A helical minibinder against Hanseniaspora acyl carrier protein

The binder covered an acidic face of the acyl carrier protein from Hanseniaspora, where a helix exposed a short hydrophobic strip bordered by aspartates and glutamates. The starting design, 70 residues long and rich in arginine, met this surface with two helices. All structures and binding outcomes described here were predicted, with no affinity measurements behind them.

Target sequence: MFRQIARLSTQQFRQPLTRLAYTPARFYATKQELVSDKLNDIVKTFVEEKGIKLPTALNDNMKLNEDLKLDSLDKVELIVAIEEEFELEINDEASDSFENLSQIKTFLNEKS

Starting binder sequence: SRWLRRIRIRIRRVRRLAIRLFRRFMRVVLKEYRENGGSYSSREFLEQVEEVIRRVIRFAMRLLRKVLNQ

Structure prediction before any mutation:
Amino acid sequence: MFRQIARLSTQQFRQPLTRLAYTPARFYATKQELVSDKLNDIVKTFVEEKGIKLPTALNDNMKLNEDLKLDSLDKVELIVAIEEEFELEINDEASDSFENLSQIKTFLNEKS
Amino acid sequence: SRWLRRIRIRIRRVRRLAIRLFRRFMRVVLKEYRENGGSYSSREFLEQVEEVIRRVIRFAMRLLRKVLNQ
Repeated sequence: MFRQIARLSTQQFRQPLTRLAYTPARFYATKQELVSDKLNDIVKTFVEEKGIKLPTALNDNMKLNEDLKLDSLDKVELIVAIEEEFELEINDEASDSFENLSQIKTFLNEKS
Repeated sequence: SRWLRRIRIRIRRVRRLAIRLFRRFMRVVLKEYRENGGSYSSREFLEQVEEVIRRVIRFAMRLLRKVLNQ
């Protein structure tokens, strides 16, 4: 049975009643997952370009200074990179408040 | 030409980002200076400004290389 292989994304809105099988929610990334993945990619690339080696994979509890080893100027660079990728402005008050990845992700989800 | 205009637009974007980065870096440096009650020596302050300038130049050059390689 190769129905998914032969059926392309163009059928999502004009398909016959077989669309009633509804794609399970697991086929759709949530907005929060998309924001989280995008931020993780930005942070991972940023840390790699700085030559910083992390002992574990990124997680939301990582603190920018203690765990990611970013000094105060590194944090500014990271915020500018985030603004560029998300096409938004982060004011100084918000930027100063970020201590970990979770706080940044919460902020980005609120601005969406 | 339209090609040169598009490159000029991208270079102006790099300039704006570099200025924005410099301003934000200096805000941090000056805030730390004020919060330490002037305990920084003038040499320590100048070392931080020098580091800011190095970072801005490195950032700008990285982006300019991308613009010119396209």

Target Leu73, Val76 and Val80 formed the strip. Asp71, Asp74, Glu77, Glu83 and Glu84 lay around it, and Glu89, Asp92 and Asp96 followed in the next loop and helix. Every change was made in the binder, and each trial was built on and compared with the best design so far.

(1) Phe25Trp enlarged a first-helix side chain that rested against target Leu73, Val76 and Glu77. The predicted effect was negative. Tryptophan kept these contacts and added a hydrogen bond to the Leu73 backbone, but binder Arg55 lost its salt bridge to Glu77. The larger ring may have crowded that part of the interface.

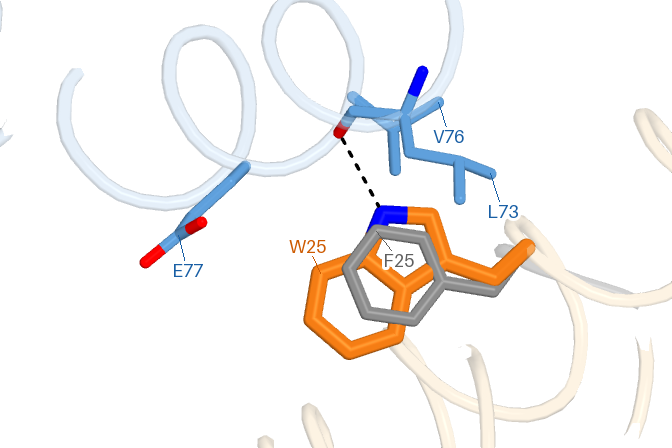
Phe25Trp beside target Leu73, Val76 and Glu77, with the old side chain in gray, the new one in orange and target residues in blue. Only one of the repeated predictions is pictured each time, with dashes for its possible hydrogen bonds; the text follows the consensus of the predictions, so the two can differ.

(2) Arg24Lys/Asn36Ala altered two first-helix residues. Arg24 touched target Val76, paired with Glu83 and hydrogen-bonded to the Ile90 backbone, whereas Asn36 had no lasting contact. Predicted binding was improved, and both changes were carried forward. Lys24 retained Val76 and Ile90, added Val80 and switched its salt bridge to Asp92. Lysine plausibly suited this border between hydrophobic and acidic surface, although its contribution was not separated from that of Ala36, which stayed clear of the target.

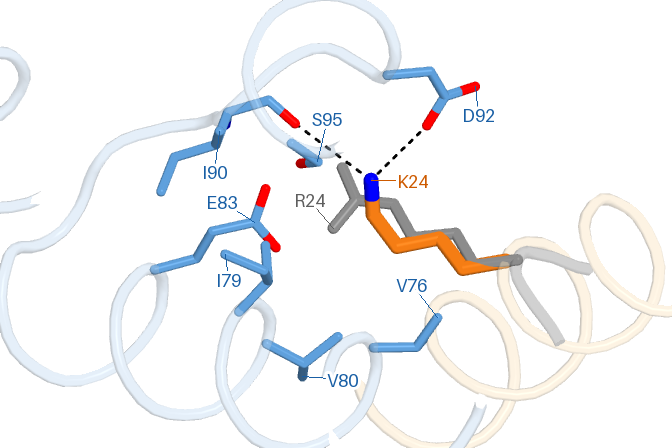
Arg24Lys among target Val76, Val80, Glu83, Ile90 and Asp92.

(3) Arg15Ile/Ala36Asn replaced two first-helix residues that lay off the interface. Predicted binding was essentially unchanged, and the pair was set aside. Neither new residue reached the target, while target Glu77 exchanged binder Arg55 for Arg62 as its partner. Position 36 thus seemed tolerant of either residue.

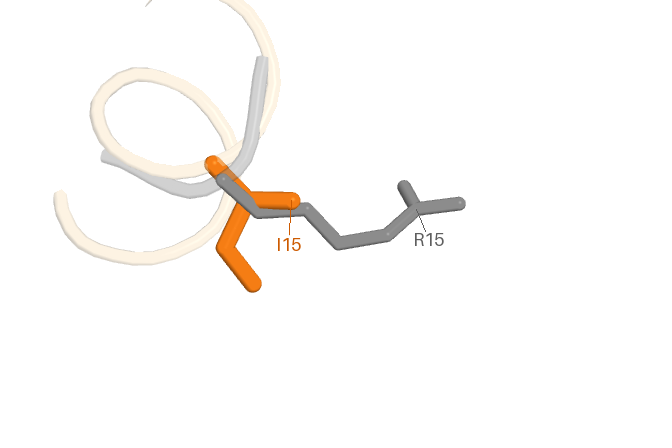
Arg15Ile, with no target residue near enough to be drawn.

(4) Arg16Tyr substituted a first-helix arginine that had no consistent partner on the target. The change was expected to help binding and was retained. Tyr16 hydrogen-bonded to target Glu89, and binder Lys66 gained a salt bridge to Glu85, though Leu21 lost contact with Glu77. The stiffer tyrosine probably presented a donor to the loop more reliably than the flexible arginine had.

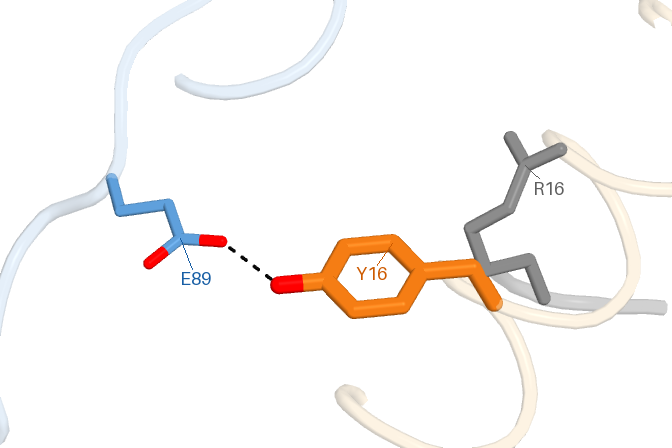
Arg16Tyr next to target Glu89.

(5) Ile9Glu placed a negative charge early in the first helix, where isoleucine had not engaged the target. The predicted effect was neutral, so Ile9 stayed. The glutamate made no contact either, and was presumably too distant to be repelled by the acidic surface.

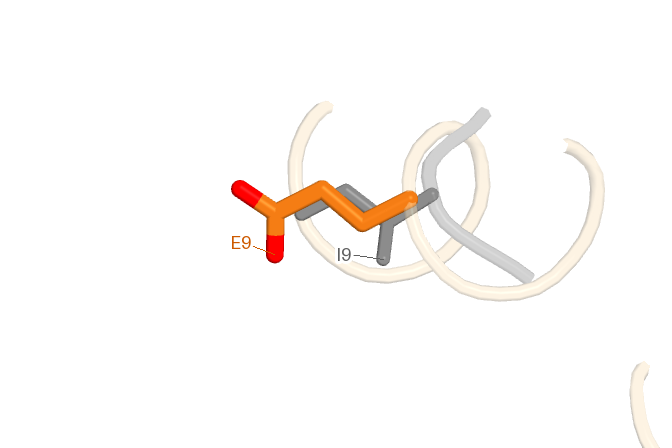
Ile9Glu, with no target residue within drawing range.

(6) Leu21Lys/Arg55Glu involved both helices. Leu21 lay against target Val76 and Val80. Arg55, in the second helix, touched Leu73 and formed salt bridges with Asp71, Asp74 and Glu77, despite the like charge of nearby target Lys50. Predicted binding was sharply reduced, and the binder adopted a different pose. Lys21 paired with Glu83, and Glu55 lost hold of the target. Either a charge on the hydrophobic strip or an acid facing three carboxylates could have been responsible.

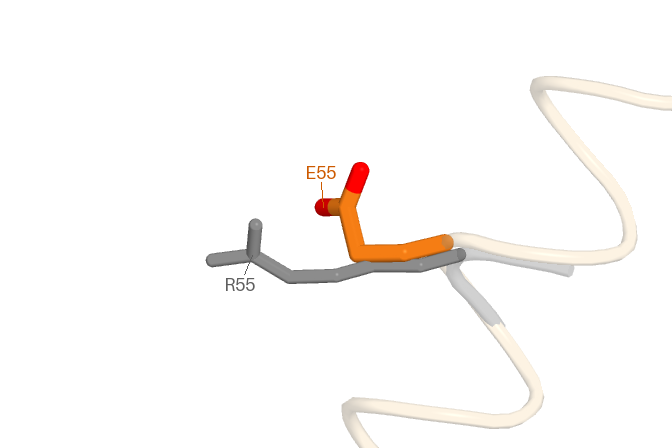
Arg55Glu, with the earlier binder superimposed on the variant's pose and no target residue close enough to show.

(7) Arg20Ile/Leu63Lys also spanned both helices. Arg20 leaned on target Glu83 and Glu89, with a salt bridge to Glu83 and a hydrogen bond to the Ile90 backbone, while Leu63 contacted Glu84. The pair was predicted to impair binding severely. No reliable placement of the binder emerged, so new contacts could not be assigned. Isoleucine cannot supply the polar bonds of arginine, but lysine at position 63 may equally have contributed.

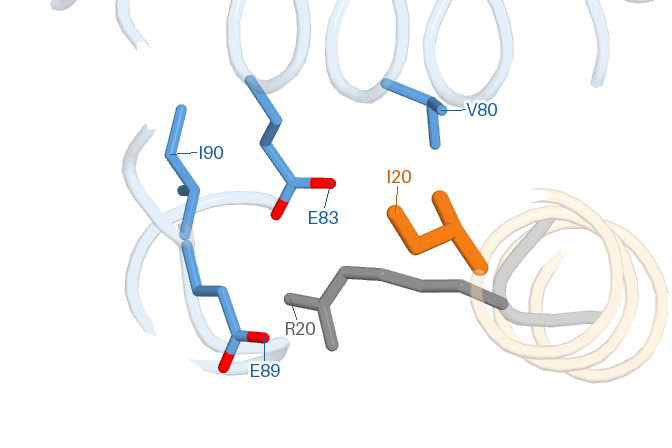
Arg20Ile, superimposed on the earlier design's pose, near target Val80, Glu83, Glu89 and Ile90.

(8) Glu32Asp/Leu63Ala shortened a glutamate that hydrogen-bonded to target Ser72 and the leucine beside Glu84. Predicted binding stayed about level, and neither change was kept. Asp32 no longer reached the target, and Ala63 only grazed Glu84, suggesting that both original contacts were minor.

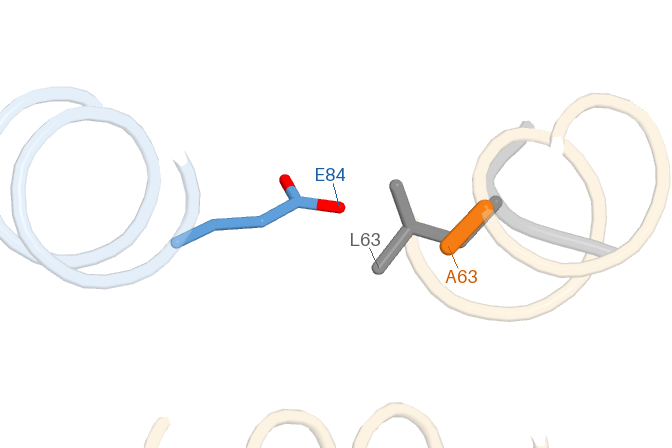
Leu63Ala beside target Glu84.

(9) Arg13Lys conserved the charge of a first-helix residue that brushed target Glu83, Glu84 and Glu87. No appreciable effect on binding was predicted, and Arg13 remained. The shorter lysine found no stable partner, but there had apparently been little to lose.

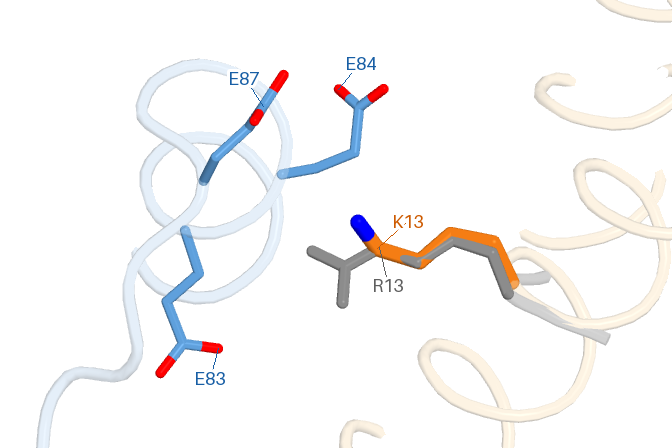
Arg13Lys near target Glu83, Glu84 and Glu87.

(10) Leu17Gly/Val29Ser removed a side chain resting on target Glu84 and made polar one that skimmed Leu73. These changes were expected to hurt binding. Gly17 lost its contact, Ser29 remained marginal, and binder Arg20 fitted less closely against Glu83. New contacts from binder Val28 to Val76 and from Lys31 to Asp96 evidently did not compensate. Lost packing and glycine's poor helix propensity were plausible causes, though the serine was not tested alone.

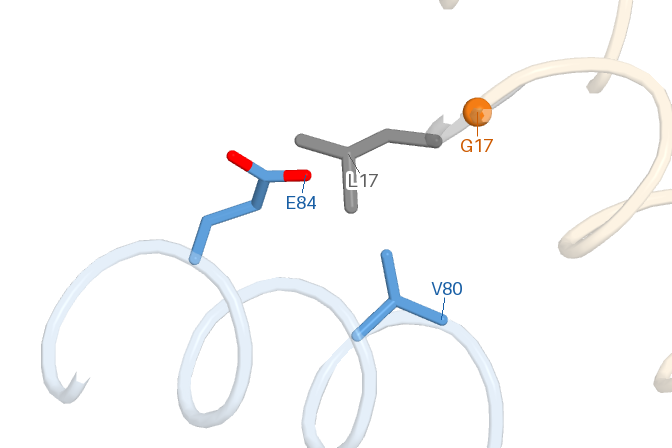
Leu17Gly near target Val80 and Glu84.

(11) Leu21Phe introduced an aromatic ring where leucine met target Val76 and Val80. Predicted binding was reduced. Phe21 held only Val80, and binder Leu17, Arg20 and Lys24 lost packing against Glu84, Glu83 and Val76, respectively. Although binder Val28 reached Val76 and Arg58 paired with Glu77, the rigid ring appeared to keep its neighbours from seating properly.

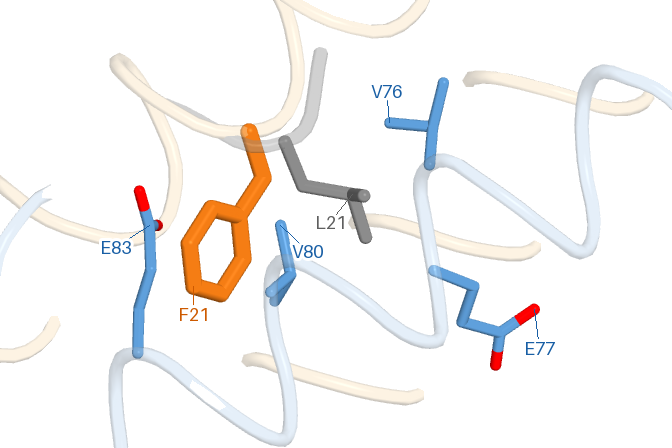
Leu21Phe facing target Val76, Glu77, Val80 and Glu83.

(12) Arg20Asn replaced the arginine that engaged target Glu83, Glu89 and the Ile90 backbone. Predicted binding was largely unchanged, and the arginine was kept. Asn20 made only a hydrogen bond to Glu83. A neutral polar group therefore seemed sufficient, so losing this charge was unlikely to explain trial 7 by itself.

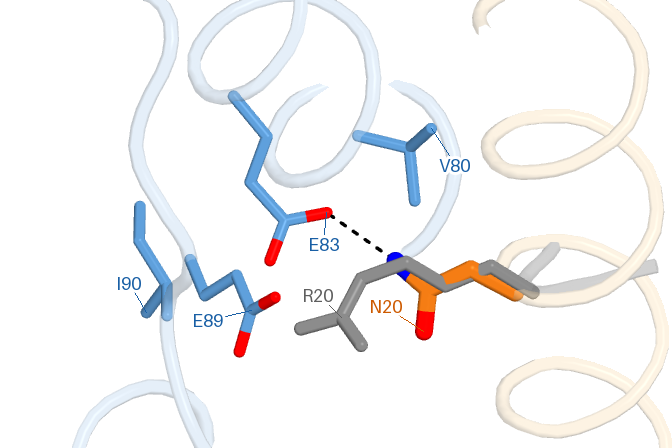
Arg20Asn near target Val80, Glu83, Glu89 and Ile90.

(13) Lys24Leu/Phe25Asn altered adjacent residues. Lys24 contacted target Val76, Val80, the Ile90 backbone and Asp92, and Phe25 covered Leu73, Val76 and Glu77. The predicted effect was strongly negative. Leu24 kept only Val76 and Asn25 only Leu73. Other contacts shifted, with binder Arg20 leaving Glu89 for Asp92 and Glu32 releasing Ser72. The pair probably inverted the chemistry needed here, removing a cation from the acidic border and nonpolar cover from the strip.

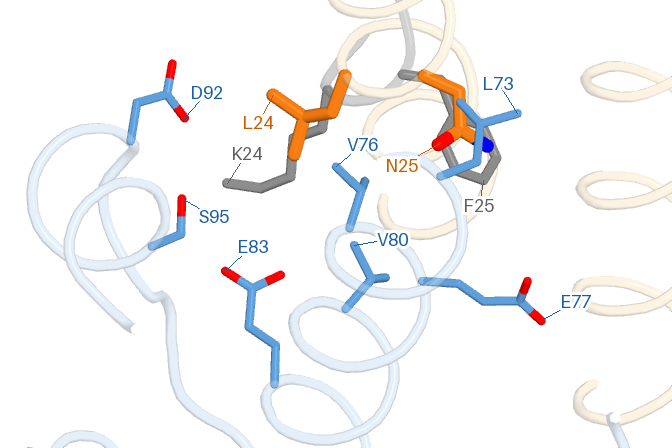
Lys24Leu/Phe25Asn, with target Leu73, Val76, Glu77, Val80 and Asp92 among the residues drawn.

(14) Arg27Ala/Glu51Asp truncated an arginine bridging target Asp92 and Asp96, and a second-helix glutamate that lightly touched Leu73. The predicted effect was negligible, and the changes were dropped. Ala27 made no contact, Asp51 stayed marginal, and binder Lys24 lost Val80 and Ile90. New contacts from binder Leu21 and Arg62 to Glu77 may have offset these losses, and exposed salt bridges often contribute little in water.

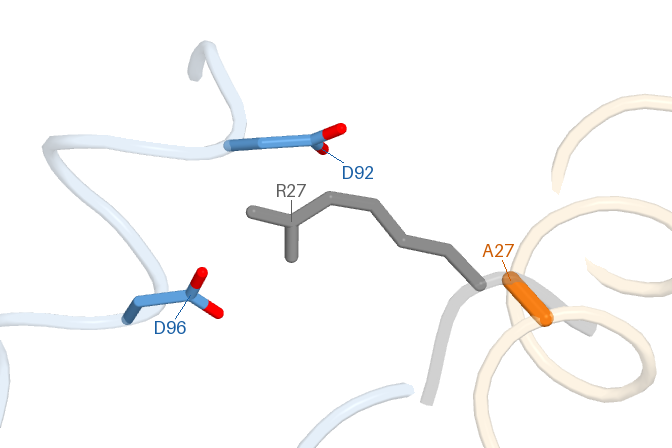
Arg27Ala opposite target Asp92 and Asp96.

(15) Ile19Val/Lys24Arg trimmed a residue away from the target and restored arginine where lysine met Val76, Val80, Ile90 and Asp92. Predicted binding was much the same, leaving the best design so far in place. Val19 made no contact. Arg24 gave up Val80 but kept the other three partners and added a salt bridge to Glu83. Either cation seemed acceptable in this background, which cautioned against crediting lysine alone for trial 2.

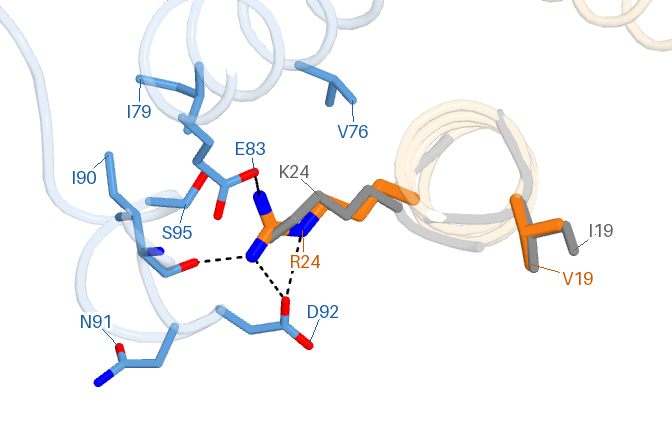
Ile19Val/Lys24Arg, with target Val76, Glu83, Ile90 and Asp92 among the residues drawn.

(16) Arg13Lys/Arg58Tyr changed the arginine at the fringe of target Glu83, Glu84 and Glu87, together with a second-helix arginine that had no persistent contact. The pair was expected neither to help nor to hurt, and was not adopted. Neither replacement engaged the target, so tyrosine here found no partner as it had at position 16.

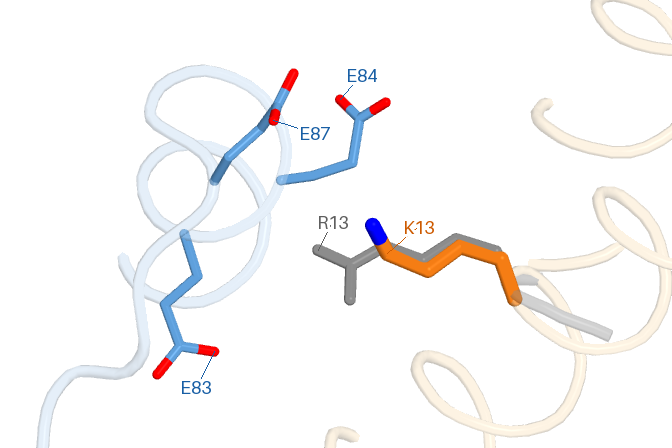
Arg13Lys with target Glu83, Glu84 and Glu87.

(17) Glu51Trp/Arg55Tyr put two aromatics in the second helix, where Glu51 grazed target Leu73 and Arg55 touched it while bridging Asp71, Asp74 and Glu77. The combination was predicted to impair binding. Both rings settled against Glu77, but the salt bridges disappeared, and binder Leu17, Arg20 and Leu21 lost packing as Tyr16 and Val28 gained some. Together with trial 6, this suggested that the acidic cluster needed a cation, although Arg55 was never changed alone.

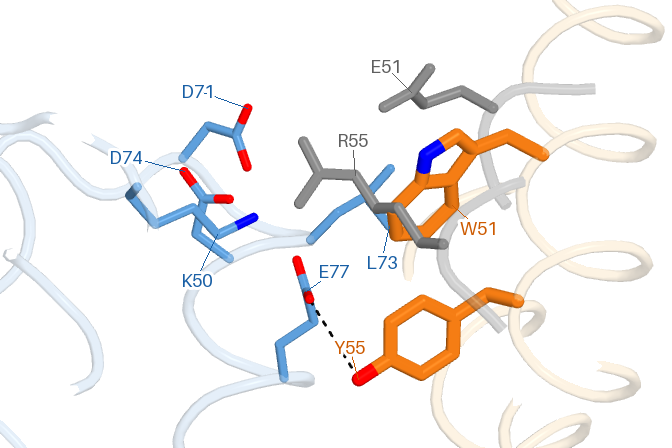
Glu51Trp/Arg55Tyr near target Lys50, Asp71, Leu73, Asp74 and Glu77.

(18) Phe25Leu/Arg62Lys replaced the ring over target Leu73, Val76 and Glu77, and a second-helix arginine paired with Glu49. The predicted effect was positive, and both changes were kept. Leu25 still covered Leu73 and Val76, Lys62 preserved the salt bridge, and binder Leu21 and Arg55 now nestled against Glu77. A smaller hydrophobe may have made room for its neighbours, consistent with the tryptophan result, though a contribution from Lys62 could not be excluded.

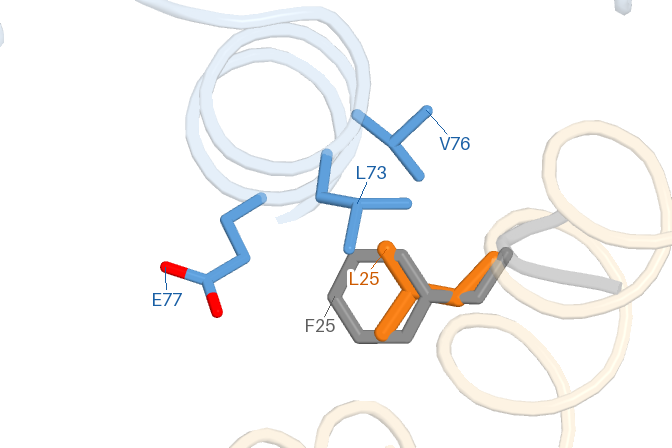
Phe25Leu beside target Leu73, Val76 and Glu77.

The best design overall came from trial 18 and carried Arg16Tyr/Arg24Lys/Phe25Leu/Asn36Ala/Arg62Lys. Its predicted binding was greatly improved over the starting design, and its interface was modelled with confidence.

Final binder sequence: SRWLRRIRIRIRRVRYLAIRLFRKLMRVVLKEYREAGGSYSSREFLEQVEEVIRRVIRFAMKLLRKVLNQ

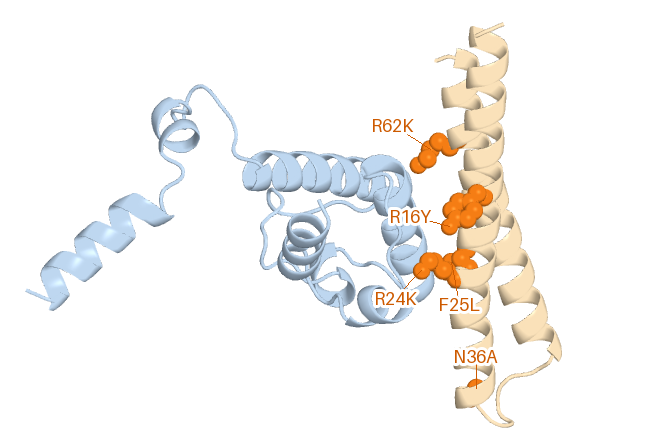
The final complex, with the target in pale blue, the binder in pale orange and side chains differing from the start as orange spheres.

Taken together, the predictions favored medium-sized aliphatic side chains over target Leu73, Val76 and Val80, supplied by binder Leu21 and Leu25, with Val28 and Phe59 completing the cover and Leu17 resting on Glu84. Around this core they favored a cation at binder position 55 for target Asp71, Asp74 and Glu77, and lysine or arginine at 24 for Asp92 and the Ile90 backbone. Tyrosine at 16 served target Glu89, and either arginine or asparagine at 20 served Glu83. Peripheral positions, including 9, 13, 27, 32 and 58, tolerated the substitutions tried.

The clearest things to avoid were phenylalanine at 21 and tryptophan at 25, each of which reduced predicted binding on its own. The paired changes also argued, less directly, against polar or charged residues on the hydrophobic strip, glycine at 17, isoleucine at 20 combined with lysine at 63, and loss of the positive charge at 24 or 55.